# Mutating a minibinder against an HTH crp-type domain-containing protein

## The starting design

The starting design is a 65-residue minibinder, and its target is an HTH crp-type domain-containing protein.

Target sequence: MVRQEDPFTSIFMVRSGSLKQVIDEEGGTQLTNFYLPGELVGLDGIDDPCYPGSIIALETSTVCEFPFHRLDALSEKASGLRRYLYGRISKELRSEHRLLRLLLGKTSDARLAFFLCHLSERFHRQGFSAYRFRLSMSRGDIAHHLGLAVETISRTVSRFQRKGMISVKGRDVDILDMPSLMSLAAGAGEGGVNPDTVRGRGNPKGRQEEKRPHESGRRPHC

Starting binder: DEDRYLYEELEELGRIADDSGRPLDEEEVEDMLDFLNAILPPGVEDLTVEYDPERRRLRFRRRRR

Folding the sequences together gives this model.
Amino acid sequence: MVRQEDPFTSIFMVRSGSLKQVIDEEGGTQLTNFYLPGELVGLDGIDDPCYPGSIIALETSTVCEFPFHRLDALSEKASGLRRYLYGRISKELRSEHRLLRLLLGKTSDARLAFFLCHLSERFHRQGFSAYRFRLSMSRGDIAHHLGLAVETISRTVSRFQRKGMISVKGRDVDILDMPSLMSLAAGAGEGGVNPDTVRGRGNPKGRQEEKRPHESGRRPHC
Amino acid sequence: DEDRYLYEELEELGRIADDSGRPLDEEEVEDMLDFLNAILPPGVEDLTVEYDPERRRLRFRRRRR
Repeated sequence: MVRQEDPFTSIFMVRSGSLKQVIDEEGGTQLTNFYLPGELVGLDGIDDPCYPGSIIALETSTVCEFPFHRLDALSEKASGLRRYLYGRISKELRSEHRLLRLLLGKTSDARLAFFLCHLSERFHRQGFSAYRFRLSMSRGDIAHHLGLAVETISRTVSRFQRKGMISVKGRDVDILDMPSLMSLAAGAGEGGVNPDTVRGRGNPKGRQEEKRPHESGRRPHC
Repeated sequence: DEDRYLYEELEELGRIADDSGRPLDEEEVEDMLDFLNAILPPGVEDLTVEYDPERRRLRFRRRRR
């Protein structure tokens, strides 16, 4: 659909199917995002001469293409469109922050439970079932996204099935016990929930990033 | 209440239709309608967007059938 380093021109709306974004760089391929129906693709390329990654269909998919210069021009006159676009970017940023917090401190059970609940929420927002949906990404893609080994994902899925929380048949997922999944996603699965441990305060303390020589922000060629 | 997420999405789209500090010309209205119709929630049937020229707003409607 779109290849990494292609000139940036458009954003896309996913109408059906699902997509992933991958970035090829020295040392291998990195999966950065999944996109579901009703979601915008390309928001991370707006301030860049080229698309930062390749967009690959996980299944038969359809998209609508919107040249960004036209949307940008419209947003100057229609502040509602401007707020919509800012809102979608802000939501994507918050989603990245939620994933980072998950990877920094949650168990494998909590990570997979969160992933499934988040997919359910994303499908439901678009008018699809919250309880039955297709899981088109591979176990390897899910593992990469959640910072886990593929075998860990497989064991966790099996455990959730034995506990009657989900049913997986091929790529189709049924959520059978949403309250248990949601509780596990919040990280409250063991003895007593401590509000200070679970997040009831400000942001977690992180390490300061070291200064690095800035790779040129220029892309001489697209 | 079971459709809370869907209502949040429609409310956001309605804000697009409610805010016009400056009028759109006819081409811009068509471009906006194309965009808004393409971003309607794909899991909801019979939802459309129309332009109300008297209020200079875009409006979302759900047709019954």

Every structure and change in binding described here is predicted, not measured.

The binder's first helix lays L13 and I16 against target Y84, while binder E9 forms salt bridges with target R88 and K91. On the second helix, F35 nestles among target F66, L71, L81 and Y84, and binder E28 and D31 pair with target K77 and R70. The following loop brings binder P41, P42 and G43 alongside target Q126.

Each mutant is built on the running best, initially this design, and compared with it.

## F35L+P41D

When introduced into this binder, F35L+P41D is predicted to impair binding severely. The mutant cannot be placed reliably on the target. Leucine may underfill the hydrophobic site of F35, and aspartate replaces a rigid proline that rests on target Q126. Either could be responsible, and neither is kept.

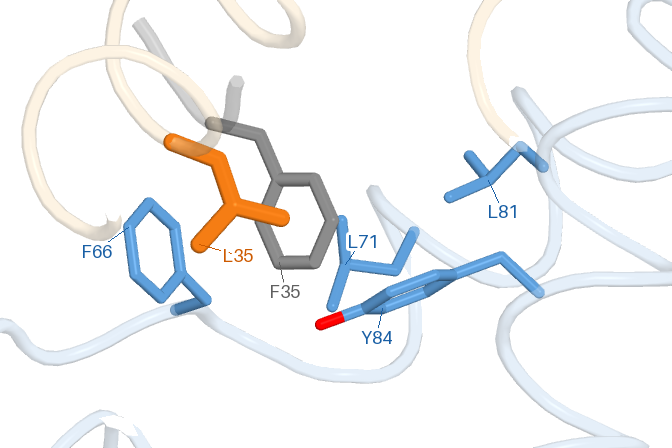
F35L overlaid on the earlier pose near target F66, L71, L81 and Y84, with the old side chain gray, the new one orange and target residues blue. In every panel, a dashed line is a polar contact in that particular model; the text goes by what most predictions agree on, which may be fewer bonds.

## D19Q+I39M

I'd call D19Q+I39M neutral for predicted binding. Binder position 19 trades a hydrogen bond to target S79 for packing against target A78. The flexible methionine keeps isoleucine's contacts with target M13 and Y84 and also reaches target L40. The starting design remains the running best.

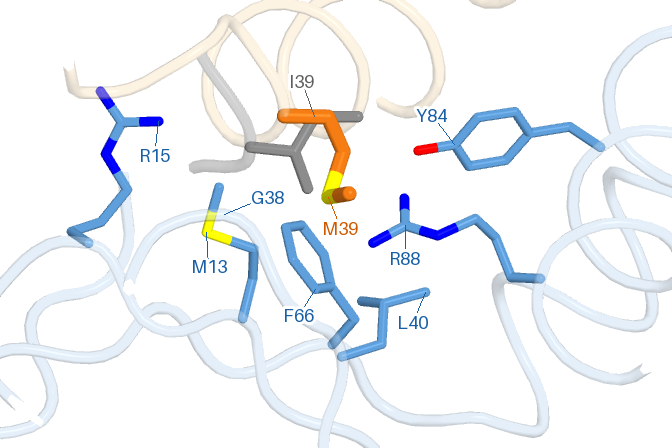
I39M near target M13, L40 and Y84.

## E2Y+D3N

Introduced into the running best, E2Y+D3N produces a computed gain in binding, and both are carried forward. Binder position 2 gives up its backbone hydrogen bond to target H124. However, where D3 only grazes that histidine, N3 packs and hydrogen-bonds against it, including to its backbone. An amide can both donate and accept hydrogen bonds, which may help, though neither mutation is tested alone.

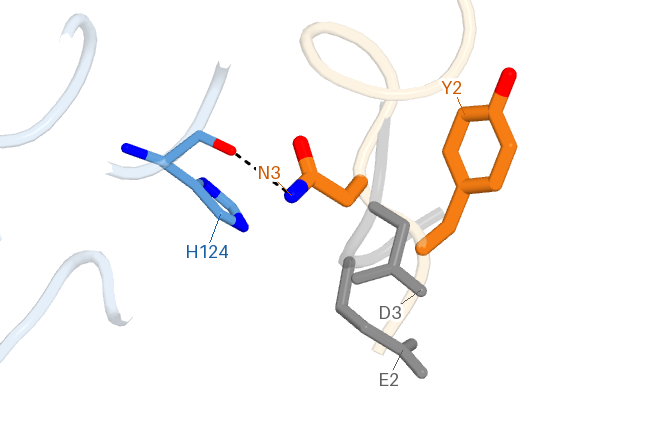
E2Y and D3N beside target H124.

## G43A

Compared with the running best, G43A produces looser predicted binding and is set aside. Alanine preserves the loop's backbone hydrogen bond with target Q126 and adds packing against target G127 and F128, so the contacts do not explain the loss.

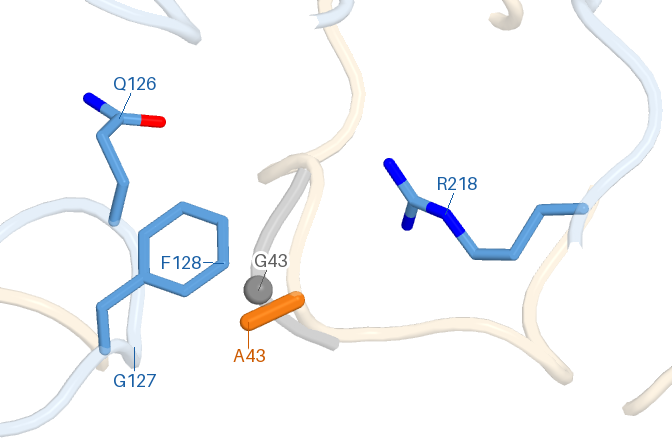
G43A beside target Q126, G127 and F128.

## L6V+P23L

L6V+P23L may render the binder more potent, according to the prediction, and both join the running best. In the first helix, the shorter V6 retreats from target R125 and G127, while position 23 still only brushes target K77. Elsewhere, binder Y5 gains packing with target H124 and binder D19 gains contacts with target A78 and S79, although binder E8 loses a salt bridge to target R125. The benefit may be indirect, through how the helix settles.

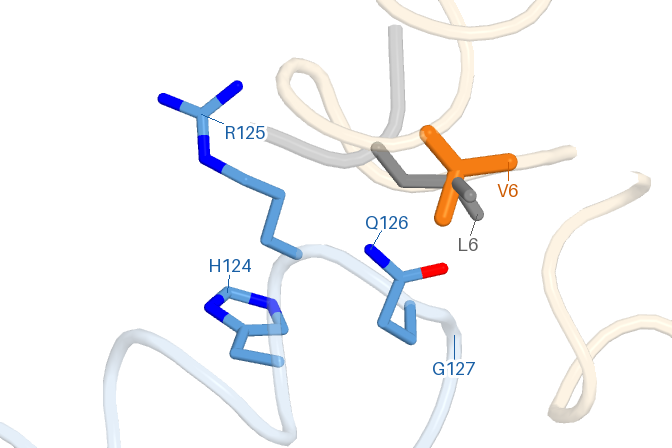
L6V near target H124, R125, Q126 and G127.

## E12I+D34R

When introduced into this binder, E12I+D34R has essentially no effect on modelled binding and is not adopted. Binder position 12 still lies against target Y84 but loses its salt bridge to target R88. On the second helix, the longer R34 reaches target F66 and hydrogen-bonds to the backbone of target E65. These changes may cancel, or each may matter little.

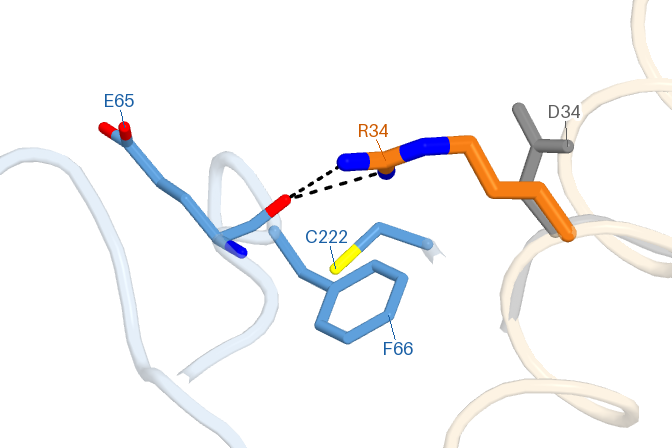
D34R near target E65, F66 and C222, with the old binder overlaid on the new pose.

## I16F+G43A

I'd call I16F+G43A a predicted loser for binding, so the running best stands. Binder F16 meets target G80, L81 and Y84 just as isoleucine does. Binder A43 touches target G127 and F128, but the backbone bond to target Q126 is gone. Binder E12 and D19 also lose contacts, perhaps because the bulky ring nudges the first helix, though G43A is already unfavorable alone.

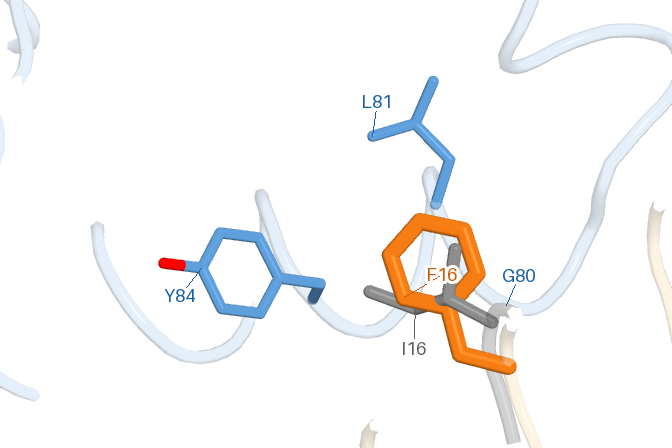
I16F against target G80, L81 and Y84.

## L23E+I39W

Introduced into the running best, L23E+I39W produces a loss in computed binding and is dropped. Binder position 23 remains at the fringe of target K77. Tryptophan extends beyond target M13 and Y84 to target F66, L71 and L81, which binder F35 already covers. Crowding is plausible, but the new charge at 23 could also contribute.

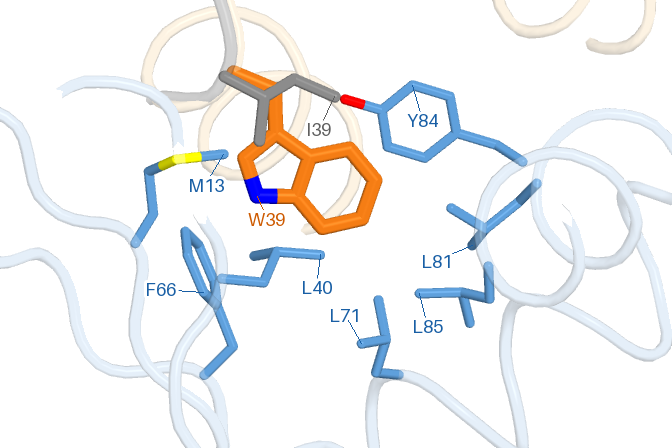
I39W among target M13, F66, L71, L81 and Y84.

## E9Y+E30R+F35P+P42I

Compared with the running best, E9Y+E30R+F35P+P42I produces far looser predicted binding and is discarded. No dependable bound arrangement emerges. Binder E30 has no lasting target contact, but the other mutations remove the charge paired with target R88, put a helix-breaking proline in place of the central aromatic ring, and replace the proline lying against target P37 and F128. Their effects cannot be separated.

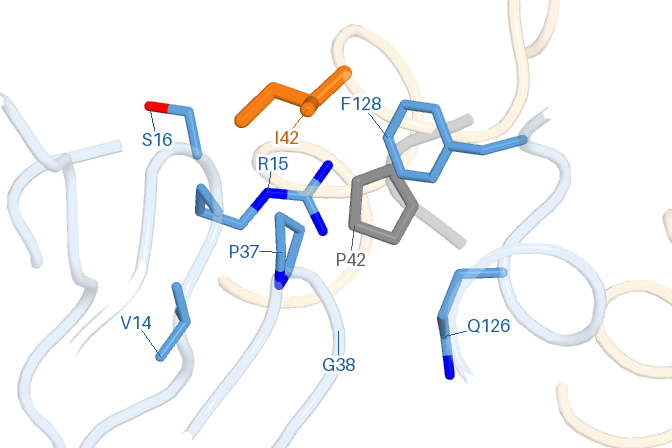
P42I overlaid on the earlier pose near target R15, P37, G38, Q126 and F128.

## E9Q+E28W

E9Q+E28W is expected to render the binder far less potent than the running best, and is rejected. The mutant's placement is uncertain. The original glutamates pair with target R88 and K77, and neither replacement is charged, suggesting that at least one of these salt bridges matters. Tryptophan's bulk may also interfere.

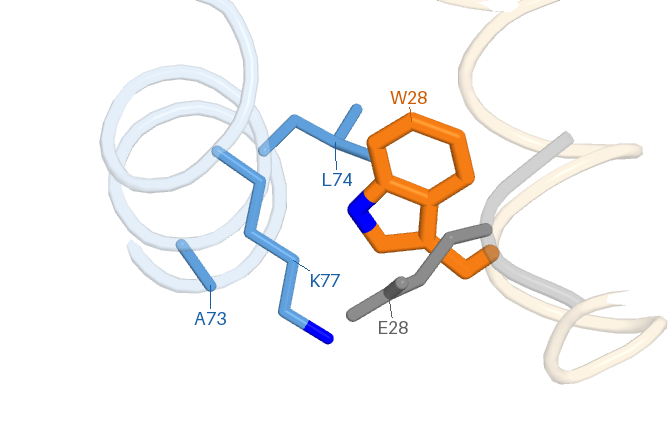
E28W near target A73, L74 and K77.

## Y5N+E12W

When introduced into this binder, Y5N+E12W greatly impairs modelled binding, and neither is retained. Asparagine loses the tyrosine's packing against target H124 and R125, and binder N3 loses its hydrogen bonds to that histidine. Binder position 12 leaves target Y84 and R88 for target R83. Together, these changes suggest a displaced first helix.

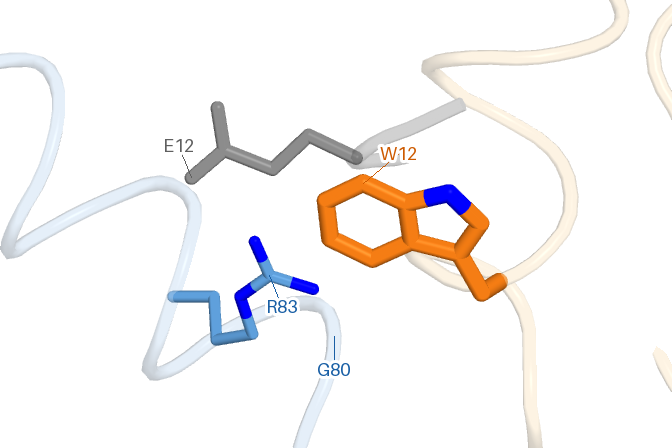
E12W near target G80 and R83, with the old binder overlaid on the new pose.

## L13I+D19N+F35Q+P42Y

I'd call L13I+D19N+F35Q+P42Y a heavy loser for predicted binding, and it goes no further. Without a trustworthy pose, only the old contacts offer clues. Polar glutamine probably suits the hydrophobic site of F35 poorly, and tyrosine may be too large for the niche of binder P42. The first-helix mutations could also disturb contacts with target Y84 and S79.

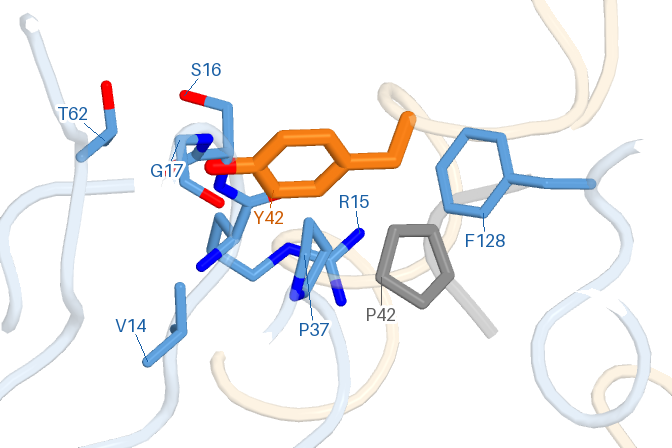
P42Y overlaid on the earlier pose near target R15, P37 and F128.

## I39A

Introduced into the running best, I39A produces a predicted gain in binding and is carried forward. Alanine largely withdraws from target M13 and Y84, while its binder neighbor A38 gains packing against target M13. A small side chain may let the second helix sit closer, consistent with the lack of improvement in mutants carrying methionine or tryptophan here.

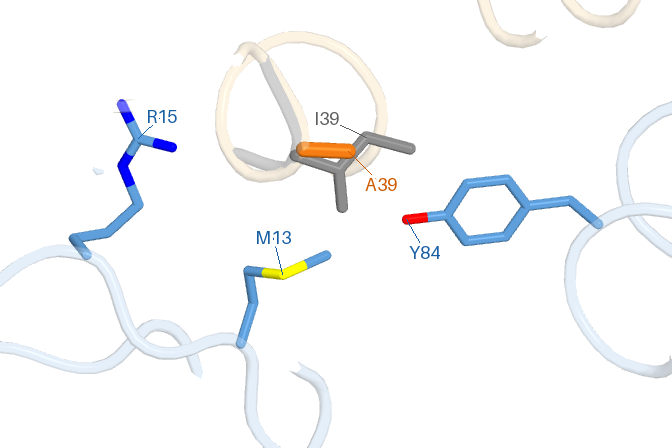
I39A near target M13, R15 and Y84.

## D34R

Compared with the running best, D34R produces roughly equivalent computed binding and is not kept. Aspartate only skims target F66, whereas arginine lies against it and hydrogen-bonds to the backbone of target E65. Binder E8 also regains its salt bridge with target R125. The cost of ordering a long, hydrated side chain may offset these additions.

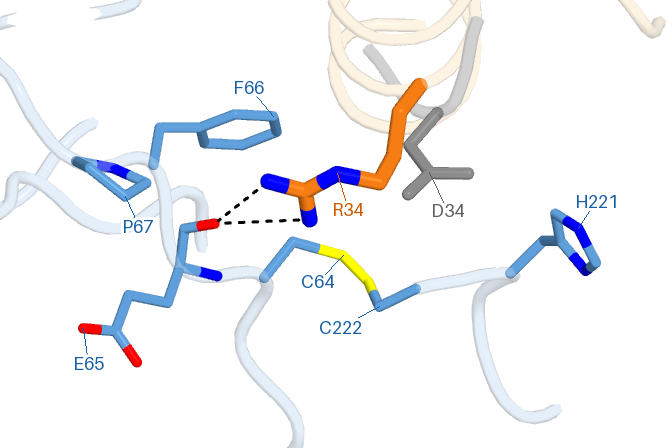
D34R beside target C64, E65, F66 and P67.

## E12G+E28R

E12G+E28R is predicted to render the binder much less potent, leaving the running best unchanged. No convincing complex forms in the model. Arginine puts a positive charge where binder E28 pairs with target K77, inviting repulsion. Glycine removes the side chain touching target Y84 and R88 and may destabilize the first helix.

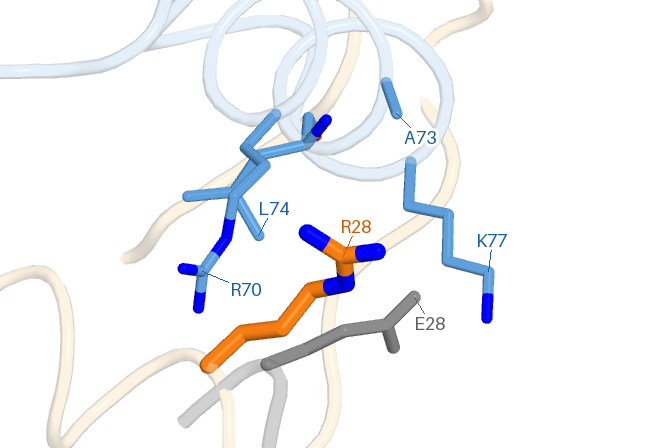
E28R overlaid on the earlier pose near target R70, L74 and K77.

## E8D+P41T

When introduced into this binder, E8D+P41T sharply impairs predicted binding and is dropped. Binder position 8 loses a marginal contact with target R125, threonine still meets target Q126, and binder P42 loses touch with target R15. These modest changes hardly explain so large a loss. Proline may hold the loop in shape, and aspartate favors helices less than glutamate does.

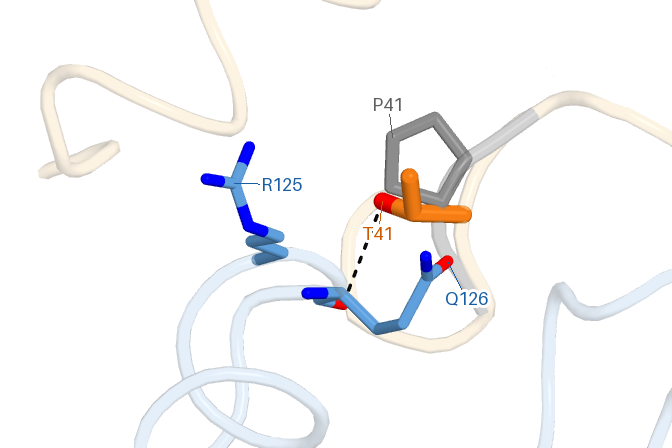
P41T beside target R125 and Q126.

## E12I+R22P+N37Y+G43A

I'd call E12I+R22P+N37Y+G43A a winner for predicted binding, and it becomes the running best. Binder A43 keeps the backbone bond with target Q126 and adds packing against target G127 and F128. Binder I12 loses the salt bridge to target R88 and most contact with target Y84. Binder position 22 still has no steady partner, and 37 still only grazes target R15. The contacts leave the gain unexplained: G43A makes the same additions when it loses alone, so context appears to matter.

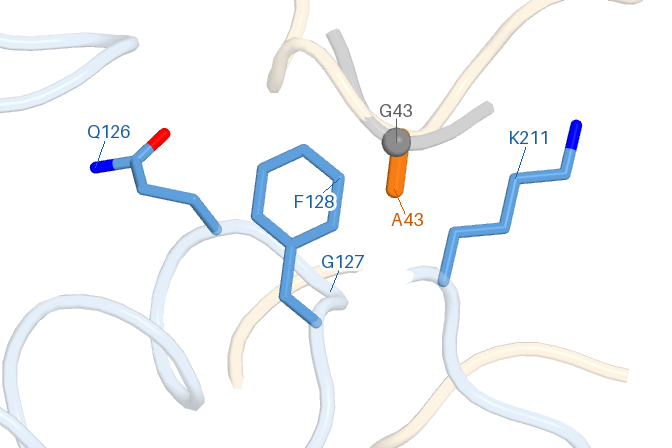
G43A near target Q126, G127 and F128, with the old binder overlaid on the new pose.

## D18E+D34R

Introduced into the running best, D18E+D34R produces no net change in modelled binding and is not adopted. Neither acid at binder position 18 engages the target steadily. Binder R34 reaches target E65, F66 and C222, and binder E9 gains a hydrogen bond to target Y84. Again, extra contacts bring no evident benefit.

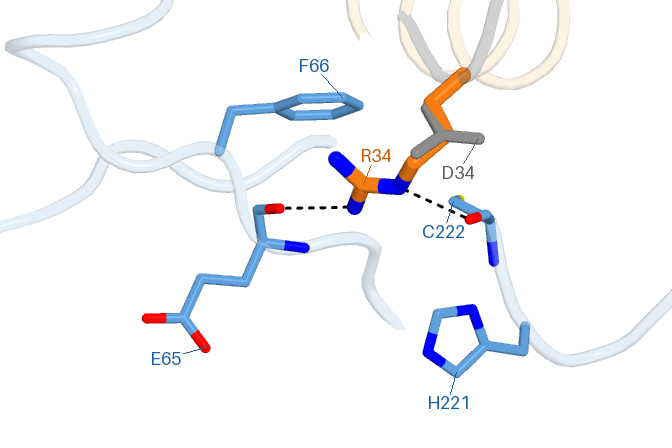
D34R near target E65, F66, H221 and C222.

## The final design

The best design carries E2Y+D3N+L6V+E12I+R22P+P23L+N37Y+I39A+G43A. It is predicted to bind far better than the start, with a confidently modelled interface.

Final binder: DYNRYVYEELEILGRIADDSGPLLDEEEVEDMLDFLYAALPPAVEDLTVEYDPERRRLRFRRRRR

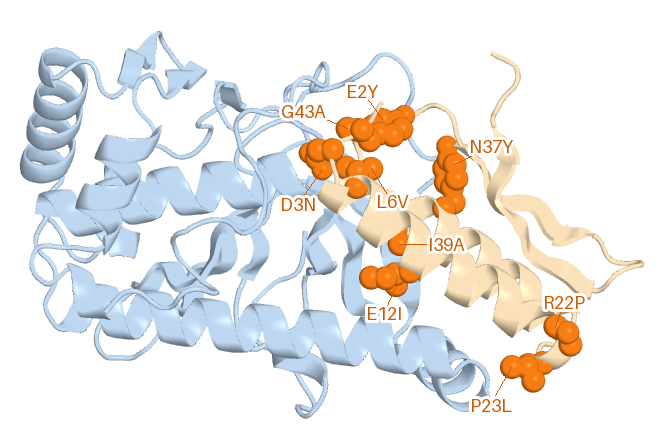
The final complex, with the target pale blue, the binder pale orange and side chains that differ from the start as orange spheres.

## What this target wants from a binder

The predictions favor a hydrophobic center, with binder F35 among target F66, L71, L81 and Y84, supported by binder L13, I16 and M32. Beside it, small alanines at binder positions 38 and 39 suit the surface around target M13. Acids at binder positions 9, 28 and 31 answer target R88, K77 and R70, while the acid at 12 is dispensable.

At the edges, the favored binder sets an amide at 3 and an aromatic ring at 5 against target H124, and keeps prolines at 41 and 42 next to a backbone hydrogen bond from 43 to target Q126. Alanine at 43 succeeds only in one combination, and arginine at 34 offers no predicted advantage.

The predictions discourage replacing binder F35, Y5 or those loop prolines, removing the negative charges at 9 and 28, and adding bulky rings at 16 or 39. Each of these cautions is inferred from mutants carrying several mutations at once.